The starting design was a 115-residue nanobody directed at an HPt domain-containing protein from Flavobacteriaceae. It had no settled position on this target in the model, so none of its contacts could be assigned reliably. Every structure and every effect on binding described here was computed, not measured.

Target sequence: MEKPNLNYINNLSGNDDAFRGKIINTLKKELPKEVKEYYDQIEKGYFTEAAQIIHKIKHKIGIMGMEKSYYLTEEFERNLKNQSADSNAELKVEFNKILSTMQDFVDSL

Starting nanobody: QLQLVESGGGLVQAGGSMRLSCAASRNIEDHSVGWHRQAPGKQRELVAKILLDPGGYADSVKGRFTISRDNTKNTVYLQMNSLKVEDTAVYYCAAIEPVSFEIYWGQGTQVTVSS

The predicted pose of the binder on its target:
């Protein structure tokens, strides 16, 4: 199980607590909205639009040091752009787990 | 391999303004980007950094410098206003990959502020 972390954010911030705080606040503000929008797009079958939101979430996955999740998400994003419904079932389940893990982590900050 | 190329430096009068650009050879939307500077005889120091909006700044440049980026052009900017002689330095663009933490540097651009 891949766990999110603040190593990258802390390395960039150093002793600049205000900058660290700004990054964390941006994650707290943006991630819930992006996750909600993703589920809305997927439920409506708007796969291209869902891929656009996944693209934004993928960058946050990378910022939180989740390397395996980043590449899984990249594959899922690509498959949705190509509208490959059958190959997406397992990736969709795994992506939902990634989203839950990220939200729990960001909420705990 | 990521290449970064700075431009926009030169000579400017104290109190003036200058905009530096840093062109990346590929998409760096998920990278932290920043500007550092090295004055003659001094160590390289962080000037400004951005990962997510808004950016962070060294105390010596707060209110005068603004970091921004245009991800559609793979370009990072440093807007420098109210320039002082002590801002004279070589300015370097840097980008850091999120997962690997690999750091890429440009070659630098000279900024000279005359009184």
């Amino acid at each position: 199980m891949e766990k999110p972390n603040l190593n990258y954010i802390n390395n960039l911030s150093g002793n600049d607590d205000a900058f660290r705080g700004k990054i964390i606040n941006t994650l707290k503000k943006e991630l819930p909205k992006e996750v909600k929008e993703y589920y809305d797009q997927i439920e409506k079958g708007y796969f291209t639009e869902a891929a656009q939101i996944i693209h934004k979430i993928k960058h946050k996955i990378g910022i939180m040091g989740m390397e395996k999740s980043y590449y899984l998400t990249e594959e899922f994003e690509r498959n949705l752009k190509n509208q490959s419904a059958d190959s997406n079932a397992e990736l969709k389940v795994e992506f939902n787990k990634i989203l839950s893990t990220m939200q729990d982590f960001v909420d705990s900050l | 391999q990521l290449q970064l190329v700075e431009s926009g430096g030169g000579l400017v009068q104290a109190g003036g303004s200058m905009r530096l650009s840093c062109a990346a050879s590929r998409n760096i939307e998920d990278h932290s980007v920043g500007w550092h500077r090295q004055a003659p005889g001094k160590q390289r120091e962080l000037v400004a950094k951005i990962l997510l909006d808004p950016g962070g700044y060294a105390d010596s440049v707060k209110g005068r410098f603004t970091i921004s980026r245009d991800n559609t052009k793979n370009t990072v900017y440093l807007q420098m206003n109210s320039l002082k002689v002590e801002d004279t330095a070589v300015y370097y663009c840097a980008a850091i990959e999120p997962v690997s933490f690999e750091i890429y540097w440009g070659q630098g651009t000279q900024v000279t502020v005359s009184s």

Residues were numbered sequentially along each chain, without an antibody numbering scheme. Each mutant carried one substitution in a binding loop (CDR1, CDR2 or CDR3) and was compared with the running best, initially the starting design.

P98V, in CDR3, was predicted to weaken binding. Valine removed the ring by which proline restrains the backbone, but neither design docked reliably, so no contact explained the loss.

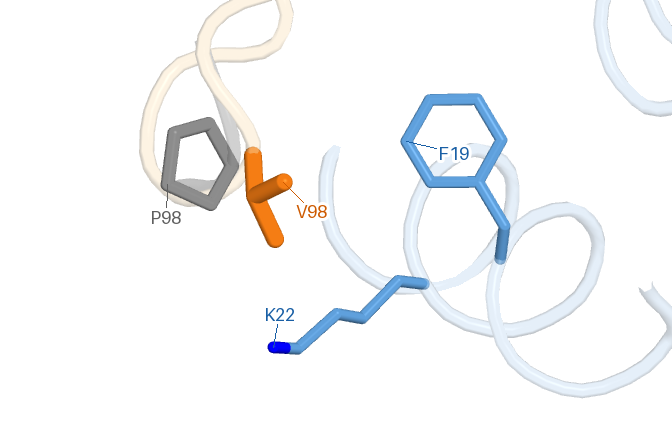
P98V near target F19 and K22, with the old side chain gray, the new one orange and target residues blue. Throughout, dashed lines are the polar contacts of just the one model drawn; only those that persist from model to model count as bonds in the text.

With S32R, in CDR1, the modelled interface deteriorated. A long, positively charged side chain may have been harder to accommodate than serine, although the nanobody's placement remained too uncertain to show this.

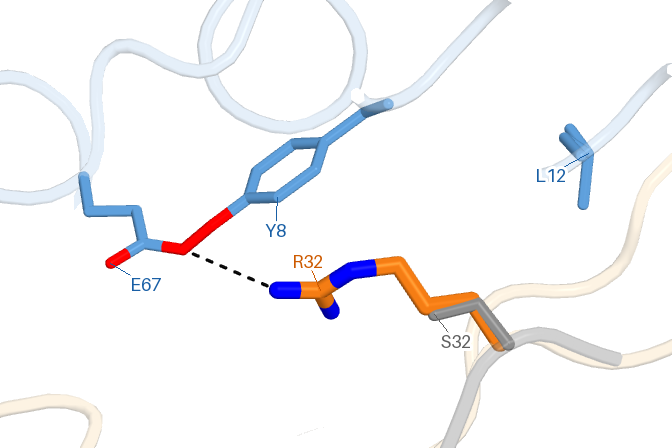
S32R with target Y8, L12 and E67, the old binder superposed on the new pose.

V99N, in CDR3, was also predicted to weaken binding. No dependable contacts emerged, but exchanging valine for a polar amide may have removed useful nonpolar surface.

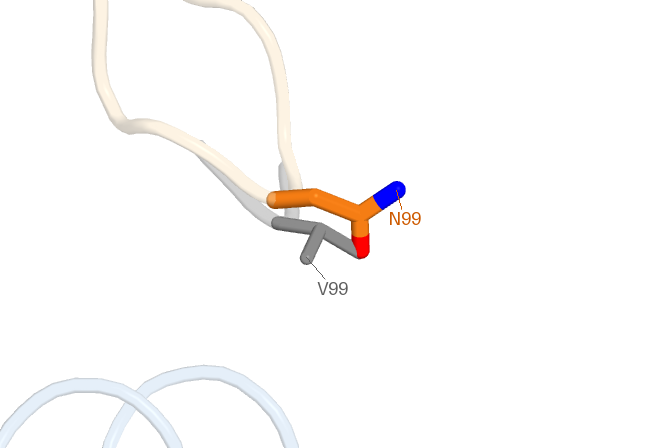
V99N, with no target residue close enough to be drawn.

The CDR2 substitution L51M made the modelled interface worse. Methionine kept the position hydrophobic while giving up leucine's branched shape; without a settled pose, the cost could not be traced to a target residue.

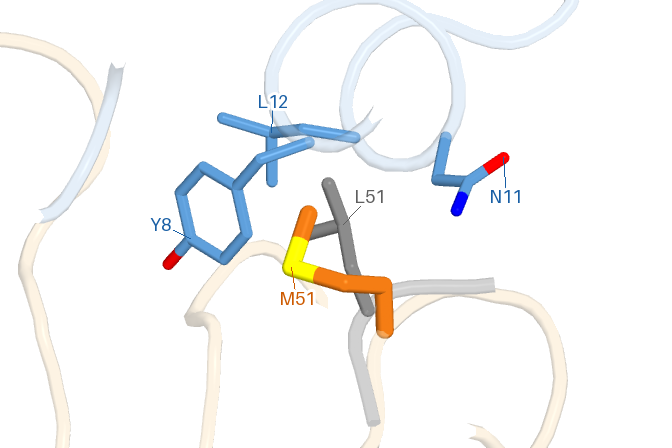
L51M with target Y8, N11 and L12, the old binder superposed on the new pose.

For D53Q, also in CDR2, the prediction was weaker binding. A short acidic side chain became a longer neutral one, but its partners, if any, were unresolved.

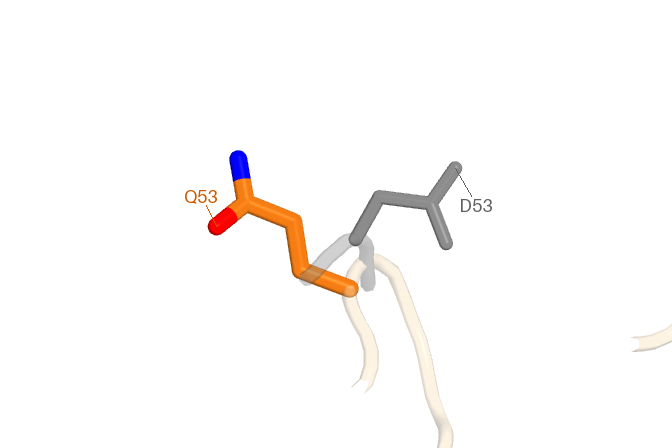
D53Q, with no target residue within drawing range.

P98F caused the modelled interface to deteriorate, and the docking stayed ambiguous. Since both valine and phenylalanine fared worse, proline's restraint on CDR3 may have mattered more than added hydrophobic surface.

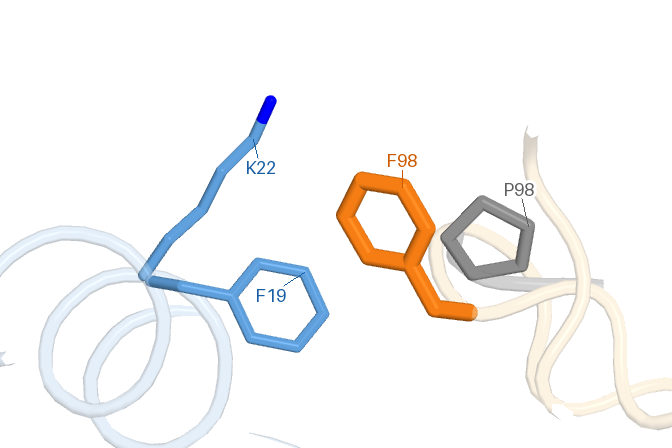
P98F with target F19 and K22, the old binder superposed on the new pose.

D53S was predicted to weaken binding. Again there were no trustworthy contacts, but serine and glutamine both removed a negative charge, suggesting that aspartate's carboxylate was useful.

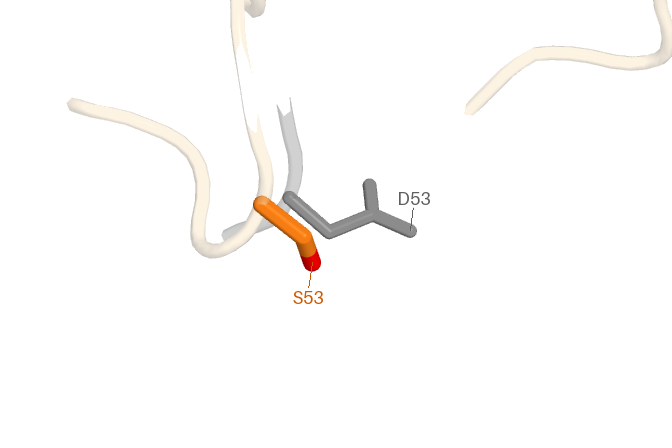
D53S, with no target residue near enough to appear.

D30T, in CDR1, left predicted binding about the same. This mutant did adopt a defined pose, with T30 against target H59 and Y70. Those contacts brought no clear overall advantage, and the starting design remained the running best.

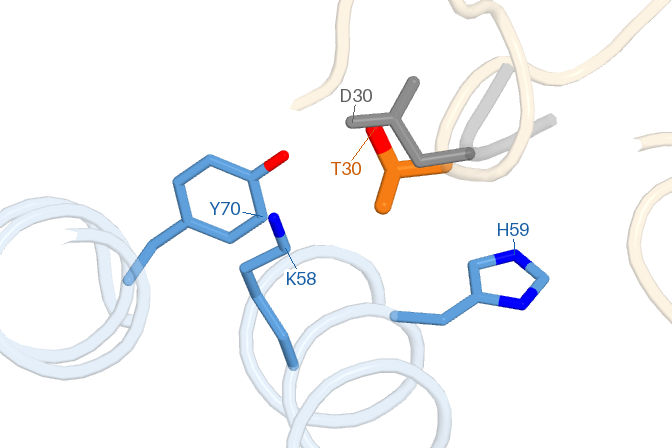
D30T with target K58, H59 and Y70.

With L52H, in CDR2, the modelled interface deteriorated. A polar ring replaced an aliphatic side chain, in a complex too uncertain to interpret through contacts.

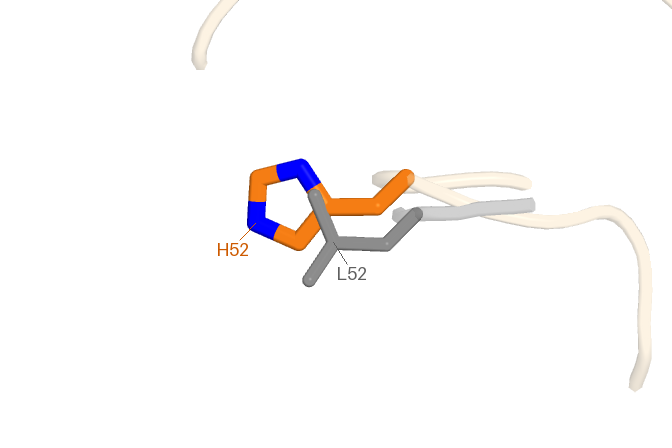
L52H, with no target residue close enough to show.

L52E was likewise predicted to weaken binding and gave no reliable placement. Together, the histidine and glutamate mutants suggested that this position preferred a hydrophobic residue.

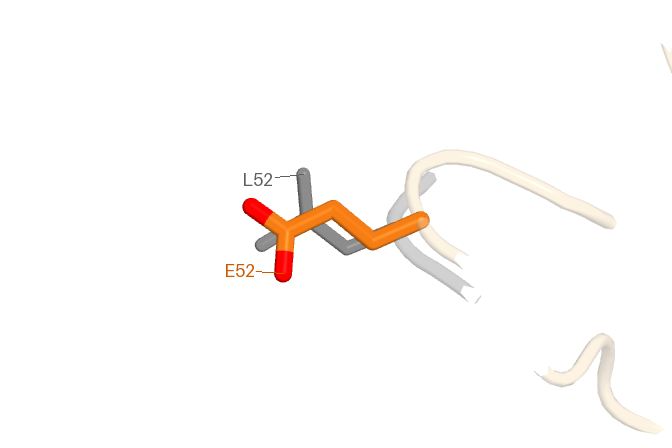
L52E, with no target residue within drawing range.

P54A, in CDR2, improved the modelled interface greatly. The previously unsettled nanobody now took a defined position, with A54 against target F19, K22 and I23. Removing proline may have freed the loop to fit this helical surface, while alanine's methyl group suited the nonpolar side chains and the hydrocarbon stem of the lysine. This mutant became the running best.

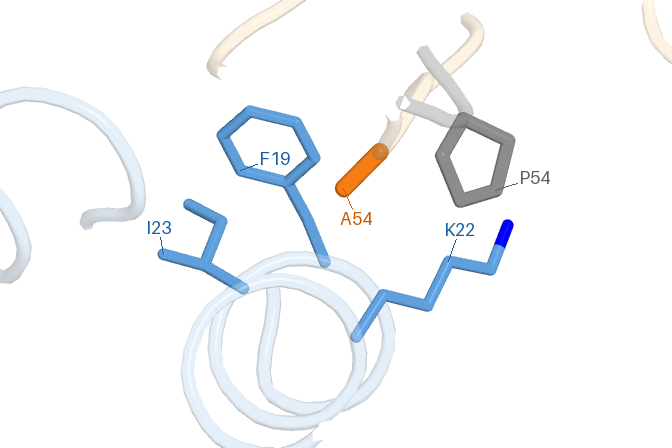
P54A with target F19, K22 and I23.

Added to that design, S32G was predicted to strengthen binding. Binder S32 had made a backbone hydrogen bond to target Y8 and rested against target L12; glycine kept only the hydrogen bond. Elsewhere, binder K49 lost its hydrogen bond to the backbone of target L12, and binder A54 lost contact with target I23. These losses did not explain the gain. Glycine's small size or backbone freedom may have eased the fit, consistent with the earlier result for arginine. S32G was carried forward.

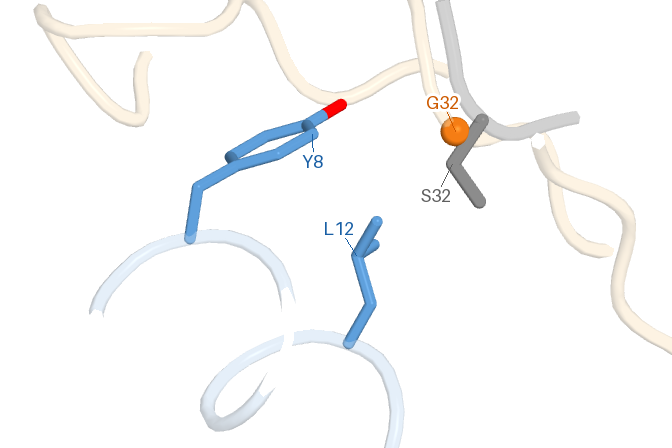
S32G with target Y8 and L12.

G56S, in CDR2, left the modelled interface neither better nor worse. Glycine had only grazed target D16 and F19, whereas serine hydrogen-bonded to D16 and lay against F19. Binder K49 gained hydrogen bonds to the target backbone at L12 and S13, and binder D53 gained one to target T26. However, K49 gave up its packing and salt bridge with D16. The gains and losses plausibly cancelled, and glycine was retained.

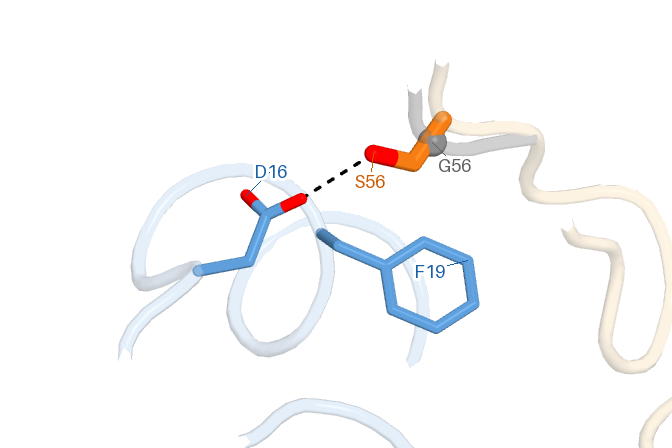
G56S with target D16 and F19.

Predicted binding was essentially unchanged by I96V, in CDR3. Both residues made a backbone hydrogen bond to target Y8 and packed against target Y8 and L12. Isoleucine's extra carbon therefore seemed dispensable, but the running best kept I96.

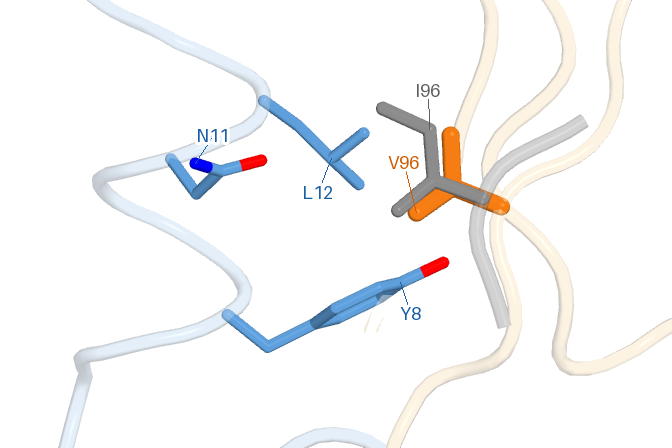
I96V with target Y8, N11 and L12.

L51M, now made alongside P54A and S32G, was again predicted to weaken binding. Leucine sat among target Y8, L12, I23 and I63, and methionine touched the same residues, so the partners alone gave no explanation. Branched leucine may have filled this hydrophobic patch more snugly, or the more flexible methionine may have cost more to hold still. Leucine stayed.

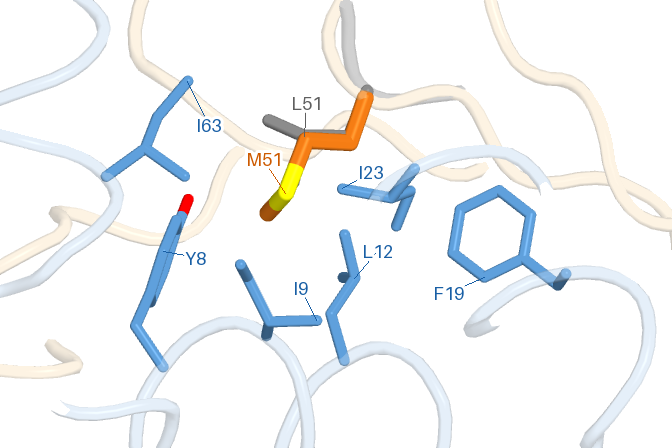
L51M with target Y8, I9, L12, F19, I23 and I63.

With V99L, the modelled interface improved. Valine had contacted only target E67, whereas leucine also reached target G62, G65 and Y70; binder A54 regained its contact with target I23 as well. Glycines leave the backbone exposed, and the longer leucine probably covered that surface while meeting the tyrosine ring. A preference for nonpolar reach also fitted the earlier loss with asparagine. V99L joined the running best.

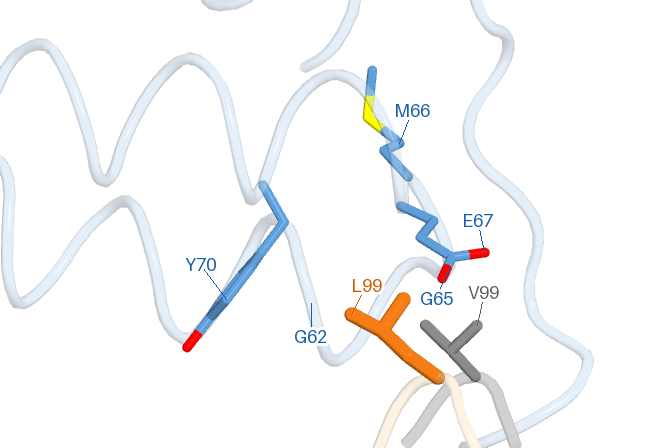
V99L with target G62, G65, M66, E67 and Y70.

L51N was predicted to weaken binding severely. Leucine had bridged target Y8, L12, I23 and I63, but with asparagine the nanobody no longer had a dependable pose. A polar amide would be costly to bury in such a patch. Taken with the methionine mutants, this suggested that hydrophobicity was essential here and that shape mattered too. The substitution was not kept.

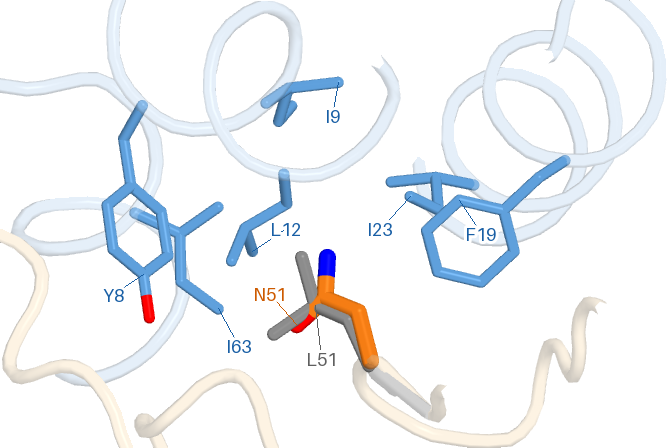
L51N superposed on the earlier design's pose, with target Y8, I9, L12, F19, I23 and I63.

The best design overall combined S32G, P54A and V99L. It had a well-defined modelled interface and was predicted to bind far more strongly than the start.

Final nanobody: QLQLVESGGGLVQAGGSMRLSCAASRNIEDHGVGWHRQAPGKQRELVAKILLDAGGYADSVKGRFTISRDNTKNTVYLQMNSLKVEDTAVYYCAAIEPLSFEIYWGQGTQVTVSS

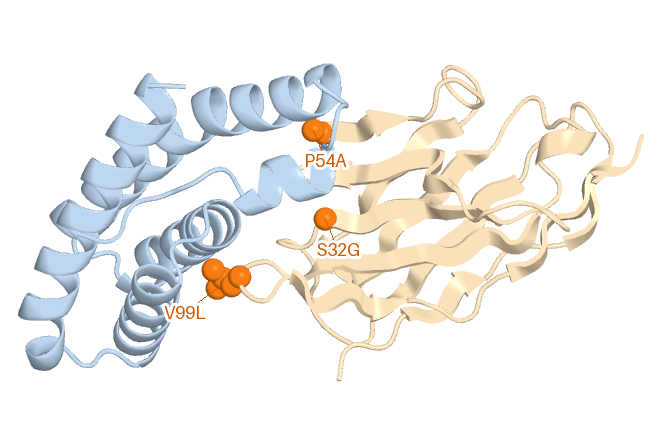
The final complex, with the target pale blue, the binder pale orange and the substituted positions S32G, P54A and V99L marked by orange spheres.

Against this largely helical site, the predictions favored a binder with a hydrophobic center. Binder L51 lay against target Y8, L12, I23 and I63, and binder L52 against target T26, L27 and I63. CDR3 gathered around target Y8 through I96, P98 and F101, with valine tolerated at position 96, while leucine at position 99 extended the interface toward target G62, G65 and Y70.

Polar contacts complemented this packing. Binder G32 and I96 made backbone hydrogen bonds to target Y8, binder G55 made one to target K22, and binder K49 formed a salt bridge with target D16. Binder E29 and D30 rested against target H59. The roles of binder E29, K49, G55 and F101 came from the modelled structure alone, since none was substituted.

The predictions thus favored small residues at binder positions 32 and 54, glycine and alanine respectively, and leucines at 51, 52 and 99, with P98 and D53 preserved. They disfavored proline at 54, arginine at 32, methionine at 51, and polar replacements at 52, 99 and above all 51.